# Fitting an antibody to a mixed charged and nonpolar site

A surface that mixes charges with nonpolar side chains poses a chemical problem: a binder must cover the greasy parts while compensating any charged group that it pulls away from water. The site considered here, on a translation initiation inhibitor from Actinomycetes, presents basic, acidic and aromatic residues across helices, strands and loops.

The target sequence is: MTIERVKPEGLAPAHGYAHATIATGTRLVHVGGQIANDIDGAIPSPGDHRAQAELALRNLVTALEAAGGQPSDLANITVYIVGLDPRTQEETFAGYGAAAAELKVRSTGFAVIGVAALGHPDALIELTATAVLD

The starting binder is an antibody Fv: VH: QVQLVQSGAEVKKPGASVKVSCKASGYGFTMNAMHWVRQAPGQGLEWMGYIDPDDGETKYHQNFKDRVTMTRDTSISTAYMELSRLRSDDTAVYYCARERMVYEGPGAFDYWGQGTTVTVSS VL: DIVMSQSPSSLSASVGDRVTITCKSSQSLFDSSLKRNLLAWYQQKPGKSPKLLIYWASTRKSGVPDRFSGSGSGTDFTLTISSLQPEDFATYYCQQYYDGYTFGQGTKLEIK

Predicted complex (target, then binder):
């Protein structure tokens, strides 16, 4: 199964993400929001955007794999950030990128959204995603 | 930890070609554009072009467009810059540099390789 | 290409001094959609690769000491080192990334 990454001439270049993705398959996976919690539900890295982004992406891939998918099936990811500013965005992408390298997550459709808070009081990062399986 | 490790020094004769590699680690290789910048001895920094490692698309500065080729191999997280028809004034240190990821905009270069010295002499 | 002009081309200073380096562009670097000046500052020590200090004209990269600050808008930009340390003797480059990518010619900062 392949994902086509679309590069429209009429939009500013997307460096590090895709303006759109086309995924072909028979099953759509909605990966529910993943935060940087451990097996016990605690967030071991409060206040740390980098560490939370890394673990949240790892948790996202774990959930995807439990549904029968793999990182190459990911079509779209949305990143929710508490306290979004230039520094916290830089830290978030550093953690995300470290996990992405290890887990072989490629560029996807991508959105970055600043929020006032997330459901867990210590959560700074939440990731949602879609994937398509054969 | 983000790291860019370049291939070793090269000595070439005029008219030859050189291919410099840049191996990336510590981030998602396809998430960031990779730039090439050179610096002649005692001179400043000169931008040569970039490659988008996700789809292989390139943009070259006009001064290099007919002699430079930038490629990548995503399976080994490596970018390449090849410069052909070398002249003595191509003697320089060649750097790869990662573009900082910025949602909806170009970015500055946040991590650089150690540089590769290319010497062109008869 | 957007031309980037730095001044001075070199200067000598002592540890503890306040130093300013200026950079002028041939056209405005302000992007009205992003509401940012697309200007960066780099430090390069002899034999080493450049290191990013400042992006968006005034935003310090994580880990850069707060004695480094950037200011300016449009076509005129300044890098300031508020209290010079021994490790700050280097060459400094500005760079535009508004339309293409162009560096200034550099400013060499030497120990007096």
């Amino acid at each position: 199964m392949t994902i086509e990454r679309v590069k429209p001439e009429g939009l500013a270049p997307a460096h590090g993400y895709a303006h759109a993705t086309i995924a072909t398959g028979t099953r759509l996976v909605h990966v529910g929001g993943q935060i940087a919690n451990d097996i016990d539900g605690a967030i071991p890295s409060p206040g740390d955007h980098r560490a939370q982004a890394e673990l949240a992406l790892r948790n996202l891939v774990t959930a995807l794999e439990a549904a029968g998918g793999q990182p190459s099936d990911l079509a779209n990811i949305t990143v929710y950030i508490v306290g979004l500013d230039p520094r916290t965005q830089e830290e978030t992408f550093a953690g995300y990128g470290a996990a992405a390298a290890e887990l072989k997550v490629r560029s996807t459709g991508f959105a970055v959204i600043g929020v006032a808070a997330l459901g867990h009081p210590d959560a700074l990062i939440e990731l949602t995603a879609t994937a398509v399986l054969d | 930890q983000v790291q860019l490790v370049q291939s070793g020094a090269e000595v070439k004769k005029p008219g030859a070609s050189v291919k410099v590699s840049c191996k990336a680690s510590g981030y998602g290789f396809t998430m960031n554009a990779m730039h090439w910048v050179r610096q002649a001895p005692g001179q400043g920094l000169e931008w040569m072009g970039y490659i988008d490692p996700d789809d292989g698309e390139t943009k070259y500065h006009q001064n290099f467009k007919d002699r430079v080729t930038m490629t990548r191999d995503t399976s080994i997280s490596t970018a390449y810059m090849e410069l052909s028809r070398l002249r003595s004034d191509d003697t320089a240190v060649y750097y790869c540099a990662r573009e900082r990821m910025v949602y909806e905009g170009p970015g500055a270069f946040d991590y650089w390789g150690q540089g590769t010295t290319v010497t062109v002499s008869s | 290409d957007i031309v980037m002009s730095q001044s001075p081309s070199s200067l000598s200073a002592s540890v503890g001094d306040r130093v300013t380096i200026t950079c002028k562009s041939s056209q405005s670097l302000f992007d009205s959609s992003l509401k940012r000046n697309l200007l960066a500052w780099y430090q390069q020590k002899p034999g080493k690769s450049p290191k990013l200090l400042i992006y968006w004209a005034s935003t310090r990269k994580s880990g850069v000491p707060d004695r480094f600050s950037g200011s300016g808008s449009g076509t005129d930009f300044t890098l300031t080192i508020s209290s010079l340390q021994p490790e700050d003797f280097a060459t400094y480059y500005c760079q535009q990334y508004y339309d293409g990518y162009t560096f200034g010619q550099g400013t060499k900062l030497e120990i007096k």

All structures and effects on binding are computed with a model, and none is measured. Binder residues carry the label VH or VL, and unlabelled residues belong to the target. Numbering runs sequentially along each chain, without an antibody numbering scheme.

## 1. VH Y27Q and VH N32D

Put simply, VH Y27Q with VH N32D is predicted to make this binder hold the target far less tightly. In the starting CDR-H1, VH Y27 rests against helix residue G97, and VH N32 grazes G16. The edited binder cannot be placed reliably, so its contacts are unknown. Losing the ring or adding a charge could be responsible, and neither edit is kept.

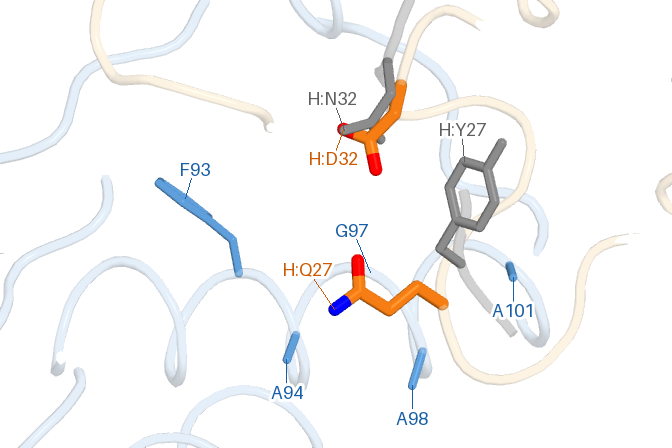
VH Y27Q and VH N32D near target F93, G97 and A98, with old side chains gray, new ones orange and target residues blue. Only one of the repeated predictions is pictured each time, with dashes for its possible hydrogen bonds; the text counts only contacts that most of the models share.

## 2. VH Y103A

The VH Y103A design has predicted binding on par with the best design so far, still the start. The CDR-H3 tyrosine lies against Y17, A111 and V112, whereas alanine reaches only V112. The contacts do not explain why losing the ring costs so little. Tyrosine stays.

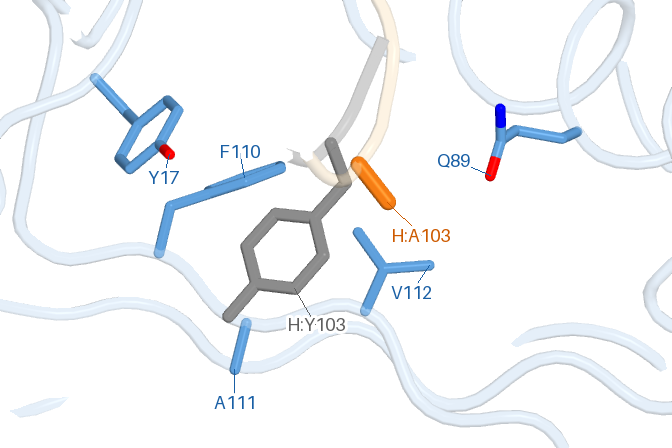
VH Y103A beside target Y17, A111 and V112.

## 3. VH E57T

For VH E57T, computed affinity stays level. Glutamate and threonine both only brush K7, which suggests that this CDR-H2 charge contributes little here. The edit is not carried forward.

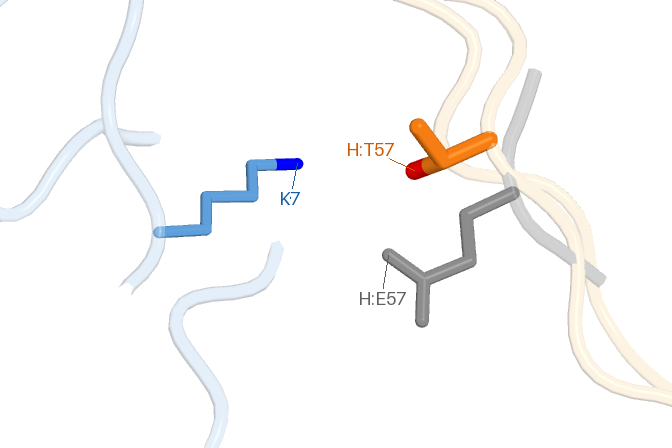
VH E57T beside target K7.

## 4. VH E57Y and VH E99K

Together, VH E57Y and VH E99K are expected to loosen the binder's grip. Beforehand, VH E57 skims K7, while VH E99 presses against H15 and hydrogen-bonds to it. No dependable placement emerges afterward. Lysine cannot accept a hydrogen bond as glutamate can, a plausible cause, although the bulky tyrosine may also matter. Both edits are dropped.

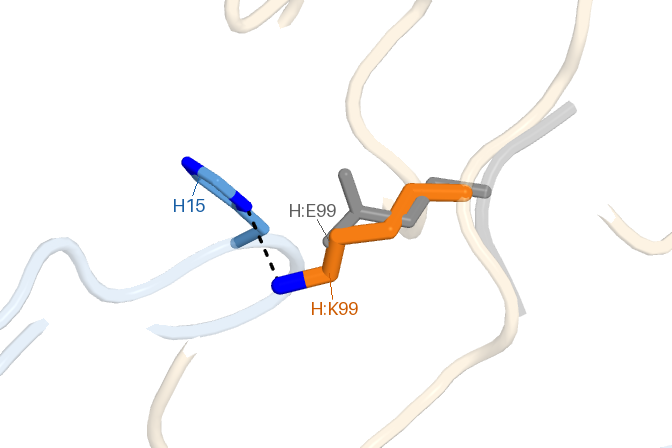
VH E99K beside target H15.

## 5. VH T30E

Next is VH T30E, whose modelled binding matches that of the best design so far. Threonine has glancing contact with G16, R106 and S107, and glutamate with just G16 and R106. The new acid forms no salt bridge despite the nearby arginine, and threonine stays.

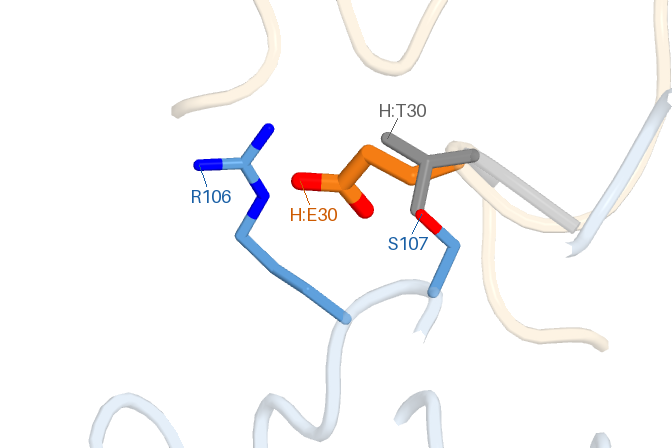
VH T30E near target R106 and S107.

## 6. VH A33F

With VH A33F, predicted affinity rises. Both alanine and phenylalanine sit against H15, so the partner of this CDR-H1 position is unchanged. A phenyl ring probably covers more of the flat histidine than a methyl group can. This becomes the best design so far.

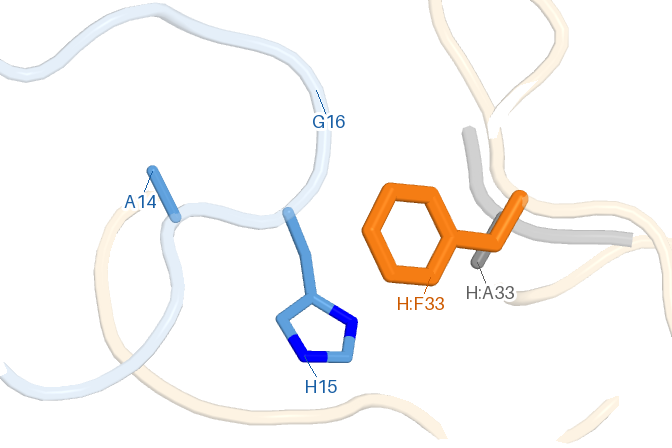
VH A33F beside target A14, H15 and G16.

## 7. VH M101V

In short, VH M101V makes the binder stick less tightly in the prediction. Methionine reaches the aromatic residues F93 and F110, while valine meets H15 instead. Packing also disappears between VH E99 and H15, and between VL T59 and P86. The short, branched valine seems unable to span the distance to the aromatic patch, and methionine is retained.

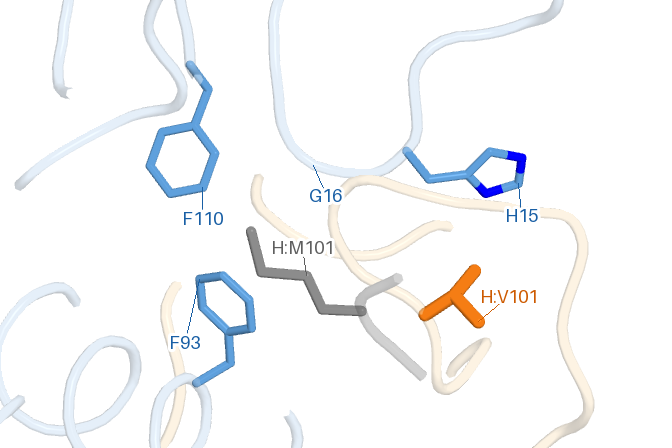
VH M101V with target H15, F93 and F110.

## 8. VH R100M

The design carrying VH R100M has far stronger predicted binding than the best design so far. Arginine only skirts P86 and Q89, whereas methionine settles against E90. Elsewhere, VL Y55 gains packing with E90, the VH V102 backbone hydrogen-bonds to Q89, and VH T30 bonds to the S107 backbone.

Arginine might look like the natural neighbour for a glutamate, but it makes no salt bridge here. Methionine may lie along the carbon stretch of E90 without the cost of dehydrating a positive charge, letting CDR-H3 seat better. The edit joins VH A33F.

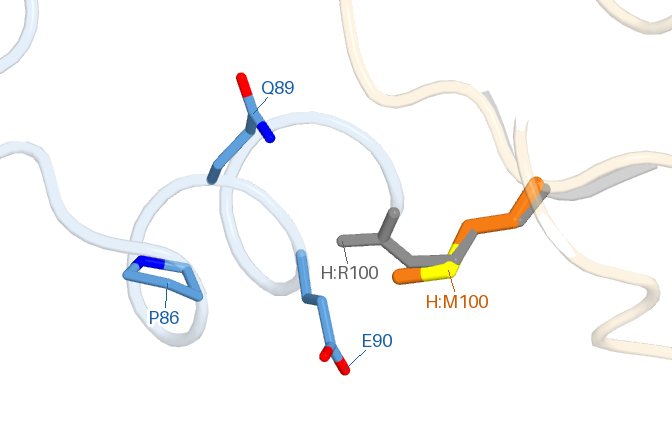
VH R100M beside target P86, Q89 and E90.

## 9. VL S62Y

For VL S62Y, expected affinity holds steady. Tyrosine preserves serine's backbone hydrogen bond to E90 and adds packing against R87 and E91. A backbone bond need not depend on the side chain, which may explain the tolerance, but the extra contact brings no evident benefit. Serine stays.

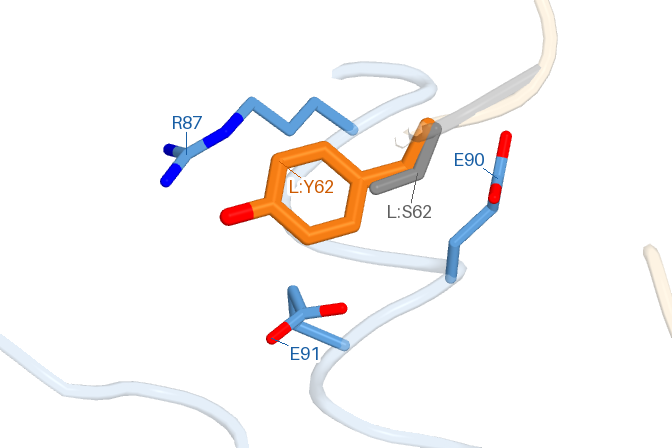
VL S62Y near target R87, E90 and E91.

## 10. VH M31L and VH E104R

VH M31L and VH E104R together are predicted to tighten binding. Leucine keeps methionine's contact with Y96 and also lies against R106 and S107. VH E104 has no lasting target partner, and its replacement just reaches Y17. VH M101 gains packing with Y17, while VH T30 loses its bond to S107.

Leucine may fit its niche better, or the charge reversal may favor a useful loop shape, but their effects cannot be separated. Both edits are carried forward.

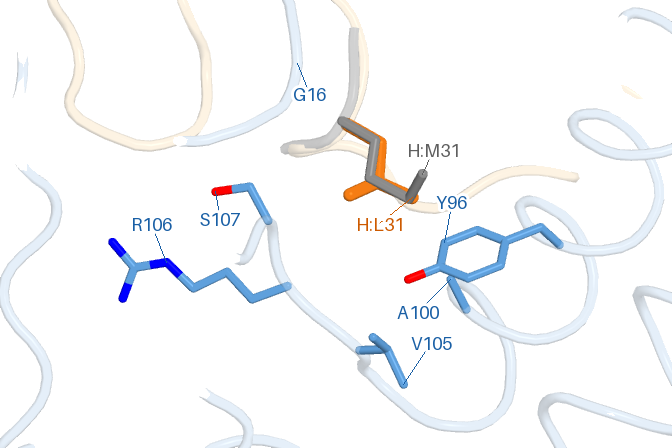
VH M31L among target Y96, R106 and S107.

## 11. VH Y27W

Here the edit is VH Y27W, and computed binding is comparable to that of the best design so far. Either ring rests on G97, where the absence of a side chain probably leaves room for a flat aromatic face. The larger ring offers no clear advantage, so tyrosine remains.

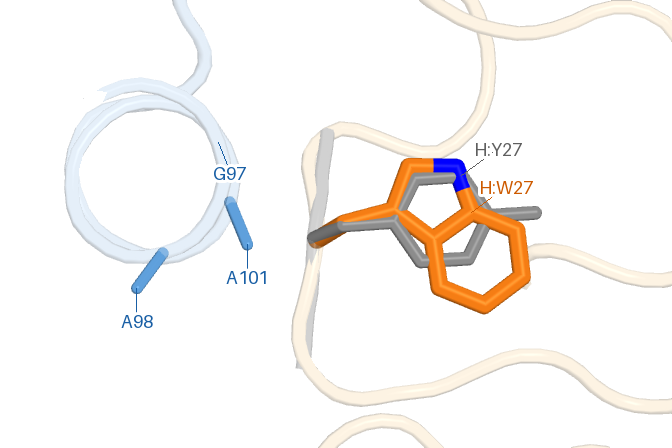
VH Y27W beside target G97, A98 and A101.

## 12. VH P106L

With VH P106L, modelled affinity is essentially unchanged. Leucine turns proline's faint contact with H15 into packing, and the VH R104 backbone bonds to Y17. Meanwhile, the backbone bond to Q89 passes from VH V102 to VH Y103, which loses its packing against F93. These gains and losses may cancel, and the edit is set aside.

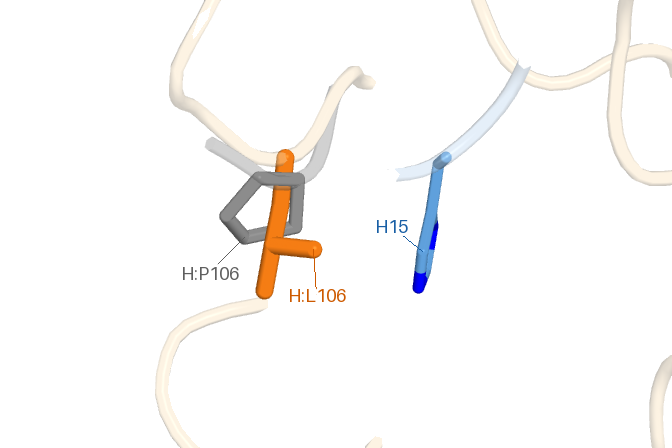
VH P106L beside target H15.

## 13. VH D55S and VL Y55T

Put simply, VH D55S with VL Y55T weakens the predicted hold on the target. The salt bridge from VH D55 to K7 gives way to a passing touch from serine. VL Y55, a framework residue, both leans on E90 and hydrogen-bonds to it, whereas threonine finds no stable partner. Hydrogen bonding also shifts, with VL S62 moving from E90 to E91, and Q89 trading VH V102 for VH Y103. Either edit could account for the decline, and neither is kept.

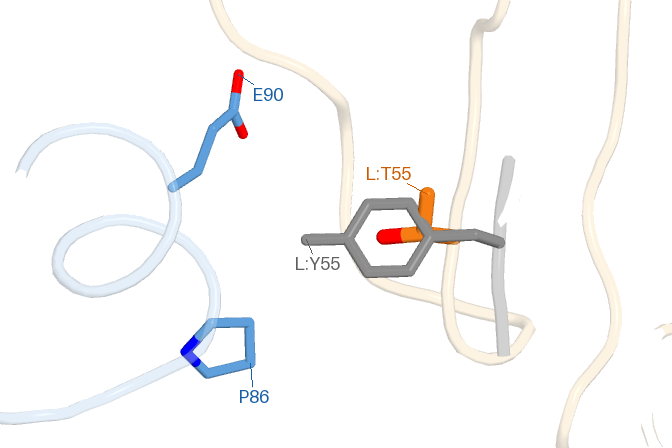
VL Y55T near target P86 and E90.

## 14. VH F33W

The VH F33W design is predicted to bind about as well as the best design so far. Tryptophan keeps the contact with H15 and extends to P13. Phenylalanine apparently already supplies most of what a ring can offer here, and it stays.

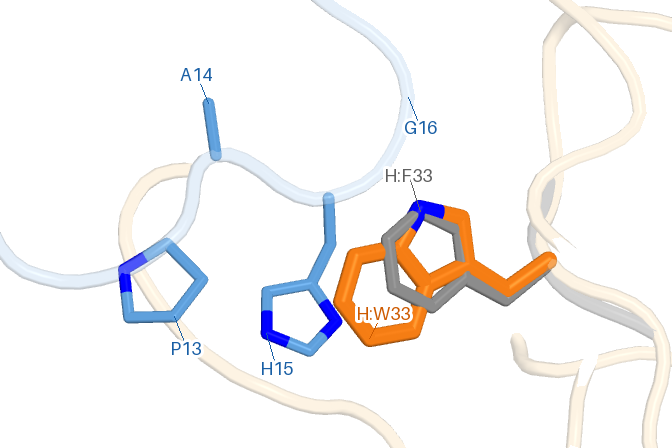
VH F33W beside target P13, A14, H15 and G16.

## What the predictions favor

The best design overall is design 10, which combines VH M31L, VH A33F, VH R100M and VH E104R. Its predicted binding is far stronger than that of the start, and its interface is modelled with confidence.

Its sequence is: VH: QVQLVQSGAEVKKPGASVKVSCKASGYGFTLNFMHWVRQAPGQGLEWMGYIDPDDGETKYHQNFKDRVTMTRDTSISTAYMELSRLRSDDTAVYYCAREMMVYRGPGAFDYWGQGTTVTVSS VL: DIVMSQSPSSLSASVGDRVTITCKSSQSLFDSSLKRNLLAWYQQKPGKSPKLLIYWASTRKSGVPDRFSGSGSGTDFTLTISSLQPEDFATYYCQQYYDGYTFGQGTKLEIK

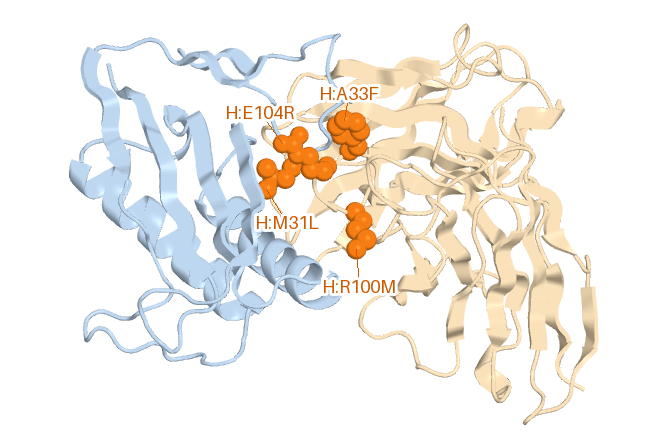
The whole final complex, with the target pale blue, the binder pale orange and side chains that differ from the start as orange spheres.

For packing, the predictions favor an aromatic ring at VH 33 against H15, methionine over arginine at VH 100 beside E90, and a long, flexible nonpolar side chain at VH 101 reaching F93 and F110. Tyrosine or tryptophan suits VH 27 over G97. VH L31 and VH R104 are supported only as a pair.

For polar contacts, the favored design has an acidic CDR-H2: VH D52, VH D55 and VH E57 pair with K7, and VH D54 with R5 and R106. VH E99 hydrogen-bonds to H15, while VL Y55 and VL K61 engage E90. Not every contact need be essential, since the starting design tolerates both VH E57T and VH Y103A.

The predictions argue against valine at VH 101, and against the paired edits that remove VH Y27 and VH N32, VH E57 and VH E99, or VH D55 and VL Y55. Extra bulk at VL 62 or VH 106 earns no clear gain. They favor side chains that fit closely around H15, E90 and the aromatic patch while leaving the surrounding polar partners in place.